Mutations in an antibody Fv modelled against an LptE family protein

The target was an LptE family protein from Cytophagales, possibly a single domain of it: MTINNFTLQTAGGPANLPLDLTERLKEYYQRYTNLKVIPSGGDLVLEGAIAGYDLVAVAPTATDQAGLNRLQITVQVRFTNNKDDTKSFEQPFSFYQDFPQNQTLSQNESRLVPKILDQIILDVFNKTAADW

The starting Fv, numbered sequentially along each chain, was: VH: DVQLQESGPSLVKPSQTLSLTCSVTGDSVSSNSWSWIRKFPGNRLEYMGYVSNNGSPRYNPSLKSRISITRDTSKNQYYLDLNSVTTEDTATYYCANFGLIYWGQGTLVTVSA VL: DIVLTQSPATLSVTPGNSVSLSCRASQSVRDFLHWYQQKSHESPRLLIKYADIRESGIPSRFRGRGRGTRFRLSINSVETEDFGMYFCQQVYSSPRTFGGGTKLEIK

Predicted starting complex, target first:
């Protein structure tokens, strides 16, 4: 399996986010599969981009008088199975975490980004799992 | 500040190859992924494909046998080649980044005898 | 390919009134749908990404809604600069596809 470096395709987000995602993906596949992660020439190829890094306000509900901020990360993923192209795909994956509106993104970013990436990685892994 | 500009011929004869260049400033062609989109008469848009940061292309299946998207990192440019054109390939061609946030101004290419 | 059907094809409105544009997908695209505006002699401009998130610099009178197969773009109190073409695009399944467009014109 080859995991190519992800790119930053959005205006926002930490500059190291693509590298962080790439290394977390490599670590996850090494830890939870028997696949050998190699620099190039893998039968399975995973690659993509950070396509979105968005901070939005979440309106209060009738039962919640305090508003939230939402950090949403979207990753475009391309997966190529060189042995069976019918298993190849290209699709986005996204997840979010909310935090109180009285707090800034900078206060929460280092805590929330790993949680968001972990779920995105799990979703990507589950989508690819049928191939081994 | 990312800017893209299309260049190439405005008239191509049927059966020839349509070749366009996109010049990128404000970002590196080798660091990102880059797209081609076309708009037909009658306002129909078609996503043609892209070239990834490692030079690997992906194409719309409707064009797969005829399309090539390549790049030259030393010139900071990427290219569209569309083979065996017909009058149905007459369109305005746009280059854009992968996220379709930054677009070129578009270039009209007419396919006519 | 996922087909996106936009309706109406043309929408005539007096400035100051509000409008709603429809986009329907042939199968679920979850929330992976974008909206673009294209004015005459200009390139497309991203308005709304991921169904309901405004791109930076887009006025708050533009609002996106929807999930799955049914999406709407609302423009509250249409301004004269808003007239032009509007396209939806799905980015869920390859190839990415666009709707046929809605022309917003002055009544």
């Amino acid at each position: 399996m080859t995991i190519n470096n992800f790119t930053l395709q959005t205006a926002g987000g930490p500059a190291n986010l693509p590298l962080d995602l790439t290394e977390r993906l490599k670590e996850y596949y090494q830890r939870y599969t028997n696949l050998k992660v190699i620099p190039s020439g893998g039968d399975l190829v995973l690659e993509g981009a950070i396509a979105g890094y968005d901070l939005v306000a979440v309106a209060p509900t009738a039962t919640d008088q305090a508003g939230l901020n939402r950090l949403q990360i979207t990753v475009q993923v391309r997966f190529t199975n060189n042995k069976d192209d019918t298993k190849s795909f290209e699709q986005p994956f996204s997840f979010y975490q909310d935090f109180p509106q009285n707090q800034t993104l900078s206060q929460n970013e280092s805590r929330l980004v790993p949680k968001i990436l972990d779920q995105i990685i799990l979703d990507v892994f589950n989508k690819t799992a049928a191939d081994w | 500040d990312v800017q893209l500009q299309e260049s190439g011929p405005s008239l191509v004869k049927p059966s020839q190859t349509l070749s366009l260049t996109c010049s990128v400033t404000g970002d590196s062609v080798s660091s990102n992924s880059w797209s081609w989109i076309r708009k037909f008469p009658g306002n129909r848009l078609e996503y043609m494909g892209y070239v990834s940061n490692n030079g690997s292309p992906r194409y719309n299946p409707s064009l797969k046998s005829r399309i090539s998207i390549t790049r030259d990192t030393s010139k900071n440019q990427y290219y569209l080649d569309l083979n065996s054109v017909t009058t149905e390939d007459t369109a305005t061609y746009y280059c854009a980044n992968f996220g379709l946030i930054y677009w070129g101004q578009g270039t009209l290419v007419t396919v006519s005898a | 390919d996922i087909v996106l059907t936009q309706s109406p094809a043309t929408l005539s409105v007096t400035p100051g009134n509000s409008v709603s544009l429809s986009c329907r997908a042939s199968q679920s695209v979850r929330d992976f749908l974008h909206w673009y505006q294209q004015k005459s002699h200009e390139s497309p401009r991203l308005l709304i990404k991921y169904a309901d998130i405004r791109e930076s610099g887009i006025p708050s009178r533009f609002r996106g809604r929807g999930r799955g197969t049914r999406f709407r773009l609302s423009i509250n109190s249409v301004e004269t600069e808003d007239f032009g073409m509007y396209f939806c695009q799905q980015v869920y399944s390859s190839p990415r596809t666009f709707g046929g467009g809605t022309k917003l014109e002055i009544k």

All structures and binding outcomes here were computed, and none was measured in an assay.

The first variant was heavy Tyr50Trp/Ser52Pro, in CDR-H2. Tyr50 hydrogen-bonded to target Arg78 and Glu90, while Ser52 grazed Arg78. For binding to the target, the pair was predicted to be harmful. No reliable pose emerged. Both mutations removed a hydroxyl near charged target side chains, which may explain the loss.

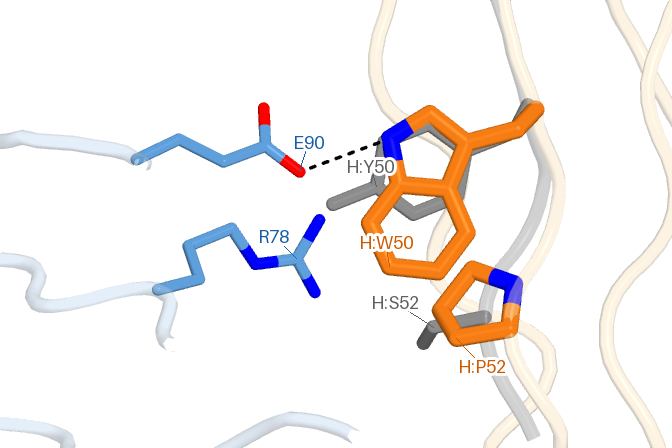
Heavy Tyr50Trp/Ser52Pro near target Arg78 and Glu90, with old side chains in gray, new ones in orange and target residues in blue. Only one of the repeated predictions is pictured each time, with dashes for its possible hydrogen bonds; only those that persist from model to model count as bonds in the text.

Heavy Asn32Tyr/Phe98Tyr changed two residues that lay against target Gln9, with Phe98 in CDR-H3 also contacting Gln76. With these mutations, the binder was expected to bind far less tightly. It could not be placed with confidence, possibly because the larger side chains crowded Gln9.

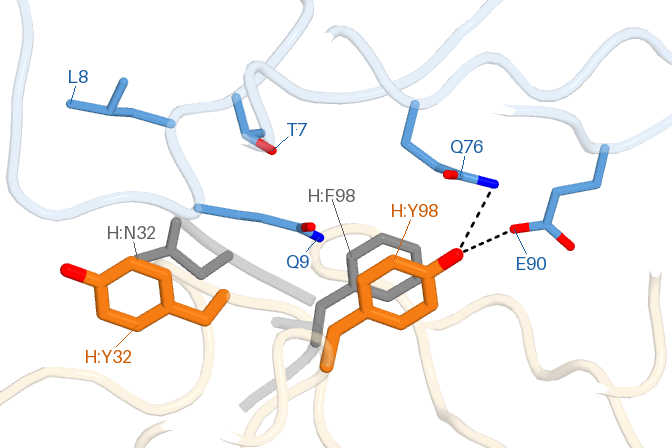
Heavy Asn32Tyr/Phe98Tyr with target Gln9, Gln76 and nearby residues.

Heavy Phe98Leu/Gly99Arg replaced the same ring and its neighbor, which had no stable target contact. In short, binding was likely much worse. The binding mode was unresolved. Either losing the flat ring or replacing a flexible glycine with a long, charged residue could have been responsible.

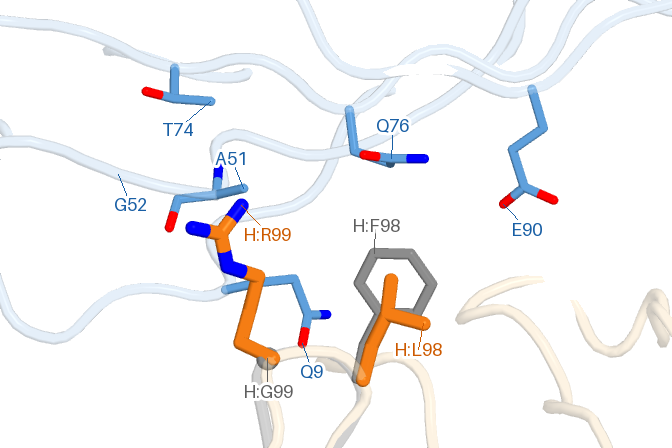
Heavy Phe98Leu/Gly99Arg laid onto the parent's pose, near target Gln9, Thr74 and Gln76.

The next variant combined heavy Ser31Lys with light Phe32Trp. Ser31 skimmed target Thr7, and Phe32 in CDR-L1 rested on the target strand at Pro92, Phe93 and Ser94. The combination was predicted to be very harmful to binding. No dependable complex was obtained. Tryptophan may have been too large for that surface, although the lysine could also have interfered.

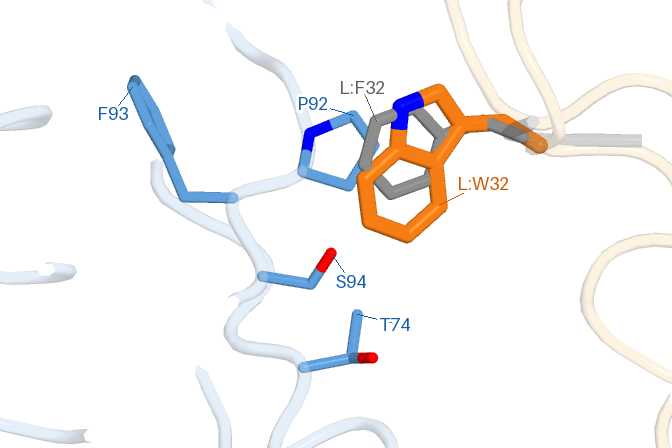
Light Phe32Trp beside target Pro92, Phe93 and Ser94.

Light Lys49Asp/Ser94Phe altered a framework lysine that formed a salt bridge with target Asp54, and a CDR-L3 serine that brushed target Glu90. The binder was expected to bind much more weakly. Its pose was uncertain, but an aspartate facing Asp54 would plausibly turn attraction into repulsion.

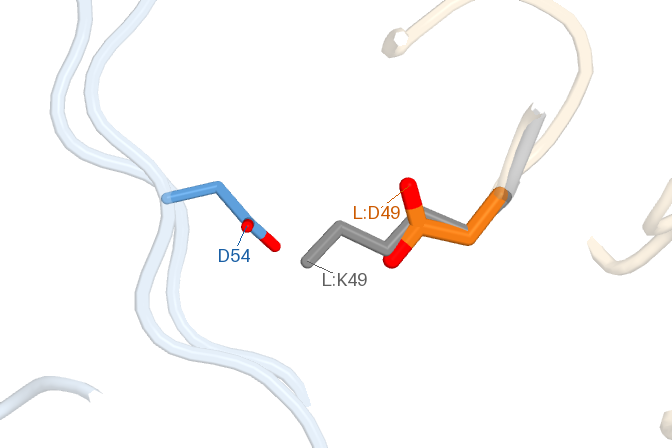
Light Lys49Asp laid onto the parent's pose, opposite target Asp54.

In heavy Asn53His/Phe98Lys, the original residues contacted target Thr7 and the Gln9 and Gln76 pair, respectively. The likely result was far worse binding. No pose was well supported. A flexible, charged lysine was probably a poor substitute for the ring, though the histidine's effect was not isolated.

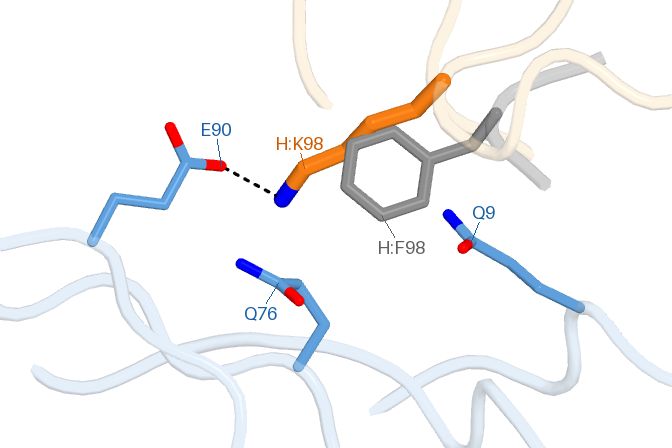
Heavy Phe98Lys near target Gln9, Gln76 and Glu90.

Heavy Phe98Val with light Phe32Ile exchanged the rings lying on target Gln9 and Gln76 and on target Pro92 to Ser94. For predicted binding, this was strongly detrimental. The model gave no trustworthy placement. Both replacements were hydrophobic, suggesting that shape or size also mattered at one or both sites.

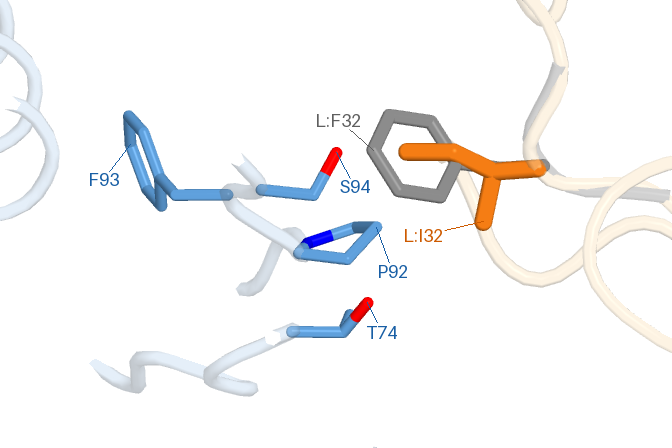
Light Phe32Ile laid onto the parent's pose, beside target Pro92, Phe93 and Ser94.

Heavy Arg58Gln/Gly99Tyr again changed the CDR-H3 glycine, along with a CDR-H2 arginine that hydrogen-bonded to target Thr80 and lay against target Arg78 despite their like charges. This variant was expected to bind far less tightly. It had no convincing pose. Any relief of repulsion was apparently outweighed by lost arginine contacts or by bulk at position 99.

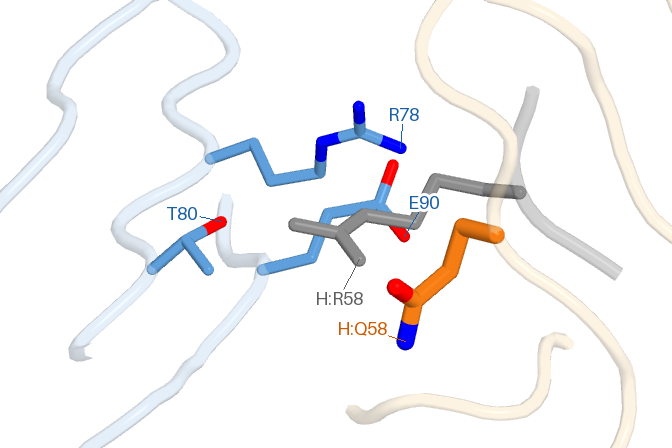
Heavy Arg58Gln near target Arg78, Thr80 and Glu90.

Heavy Ser33Trp/Asn53Ser was combined with light Tyr50Asn. Ser33 in CDR-H1 only just reached target Gln9, Asn53 lay on target Thr7, and Tyr50 in CDR-L2 lay on target Thr74. In brief, binding was likely better, and all three mutations entered the parent sequence. Trp33 packed against Gln9 and Gly48, Ser53 kept only marginal contact with Thr7, and light Asn50 hydrogen-bonded to Thr74. Since glycine has no side chain, the indole may have filled open space over the target strand, but its contribution was not tested alone.

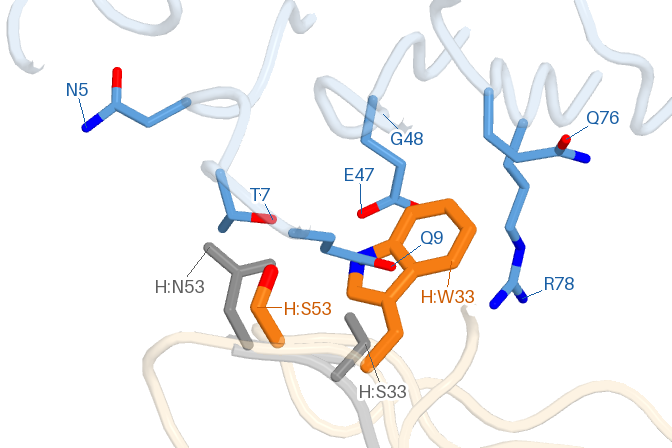
Heavy Ser33Trp/Asn53Ser with target Thr7, Gln9, Gly48 and surrounding residues.

Light Asn50Tyr/Ser94Pro reversed the mutation that had given the hydrogen bond to target Thr74 and replaced the serine at the edge of target Glu90. The pair was predicted to benefit binding and was carried forward. Tyr50 again covered Thr74 and also hydrogen-bonded to the backbone of target Ala51, while Pro94 packed against Glu90. The tyrosine's longer reach or a stiffer CDR-L3 could have helped. The asparagine was evidently not required for the preceding gain.

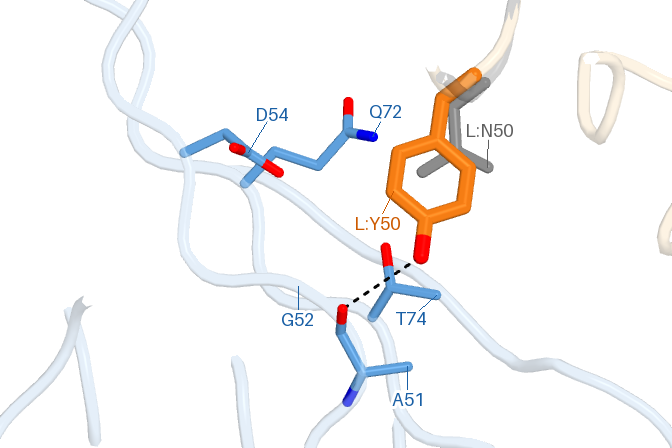
Light Asn50Tyr near target Ala51 and Thr74.

Light Phe32Gln/Lys49Pro/Pro94Asp changed the ring on target Pro92 and Ser94, the salt-bridge partner of target Asp54, and the proline on target Glu90. With these mutations, the binder was expected to bind far more weakly. No credible pose was found. The variant gave up a ring and a positive charge and put an acid near Glu90, any of which could have been costly.

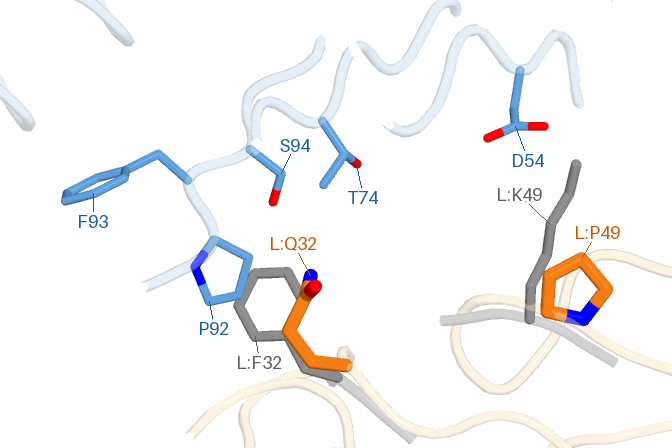
Light Phe32Gln/Lys49Pro laid onto the parent's pose, near target Asp54, Pro92 and Ser94.

Heavy Ser31Val/Asn32Ser lay in CDR-H1. In the parent sequence, Ser31 lightly touched target Thr7 and Gln9, and Asn32 both contacted and hydrogen-bonded to Gln9. Put briefly, binding likely improved, and this variant became the parent sequence. Val31 made a backbone hydrogen bond to Gln9, while Ser32 hardly touched it. The smaller residue at position 32 may have let the backbone settle against the target loop, though the contacts alone did not explain the gain.

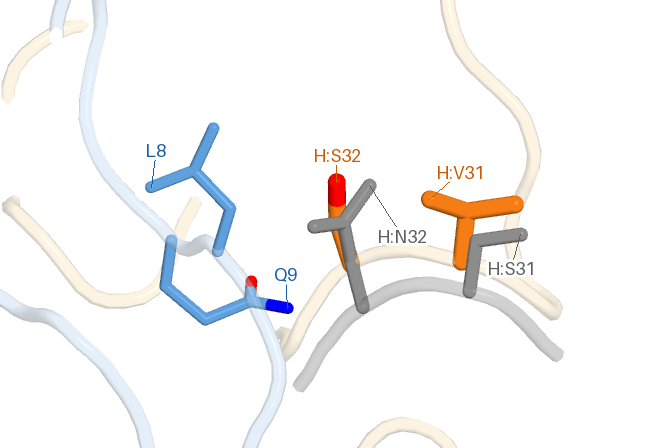
Heavy Ser31Val/Asn32Ser beside target Leu8 and Gln9.

Heavy Trp33Ile/Phe98His replaced two large rings. Trp33 by then covered target Gln9, Gly48, Ala49 and Arg78, with a backbone hydrogen bond to Gln9, and Phe98 contacted target Gln76. The change was predicted to be severely harmful to binding. The complex could not be modelled reliably. Isoleucine probably could not span the indole's surface, and histidine was smaller and more polar than phenylalanine.

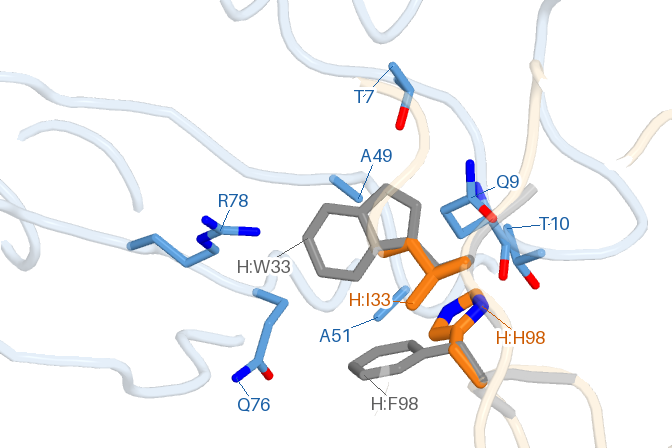
Heavy Trp33Ile/Phe98His laid onto the parent's pose, near target Gln9, Ala49, Gln76 and Arg78.

Heavy Ser52Gly/Arg58Tyr was paired with light Ile53Pro. Ser52 hydrogen-bonded to target Arg78, Arg58 lay against it, and Ile53 in CDR-L2 contacted target Asp54 and Val56. The binder was expected to bind less tightly. Pro53 kept both contacts, but Gly52 had none that persisted, and Tyr58 only grazed Arg78 and Glu90. Heavy Trp33 also lost contact with Arg78. New hydrogen bonds to Arg78 from heavy Tyr50 and the heavy Pro57 backbone apparently did not compensate for the looser packing there.

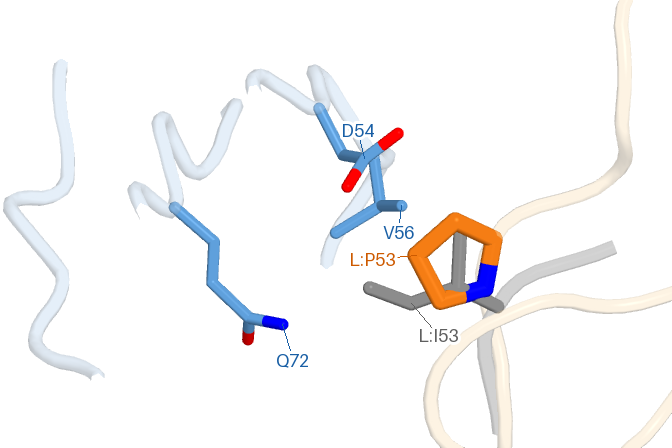
Light Ile53Pro beside target Asp54, Val56 and Gln72.

The best design overall carried heavy Ser31Val/Asn32Ser/Ser33Trp/Asn53Ser and light Ser94Pro. It had a confidently modelled interface and was predicted to bind far better than the starting Fv.

Its sequence was: VH: DVQLQESGPSLVKPSQTLSLTCSVTGDSVSVSWWSWIRKFPGNRLEYMGYVSSNGSPRYNPSLKSRISITRDTSKNQYYLDLNSVTTEDTATYYCANFGLIYWGQGTLVTVSA VL: DIVLTQSPATLSVTPGNSVSLSCRASQSVRDFLHWYQQKSHESPRLLIKYADIRESGIPSRFRGRGRGTRFRLSINSVETEDFGMYFCQQVYSPPRTFGGGTKLEIK

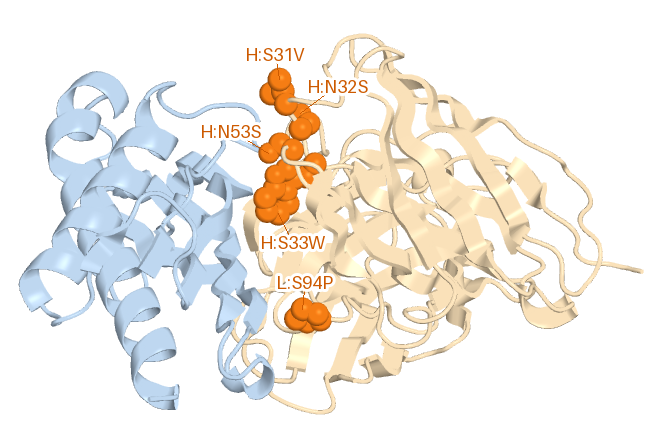
The final complex, with the target in pale blue, the binder in pale orange and side chains that differ from the start as orange spheres.

The predictions favored aromatic side chains across the target's strands: heavy Trp33 over Gly48, Ala49 and Arg78, heavy Phe98 on Gln76, light Phe32 on Pro92 to Ser94, and light Tyr50 on Thr74. Light Tyr92 added packing on target Gln91 and Pro92. At the target loop, they favored compact residues at heavy 31 and 32, with backbone hydrogen bonds from heavy Val31 and Trp33 to Gln9.

The target's charged residues were met by polar or oppositely charged partners. Target Arg78 hydrogen-bonded to heavy Ser52 and Ser56 and tolerated heavy Arg58 alongside it. Target Glu90 took a hydrogen bond from heavy Tyr50, a salt bridge from light Arg96 and packing from light Pro94. Target Asp54 paired with light Lys49, with light Ile53 covering it and Val56.

The predictions argued against acids facing target Asp54 or Glu90, large residues at heavy Gly99, loss of the heavy Tyr50 or Ser52 hydroxyls, and replacement of heavy Trp33, Arg58 or Phe98 or light Phe32, even by another ring where that was tried. Because every variant combined mutations, these preferences remained inferences about individual positions.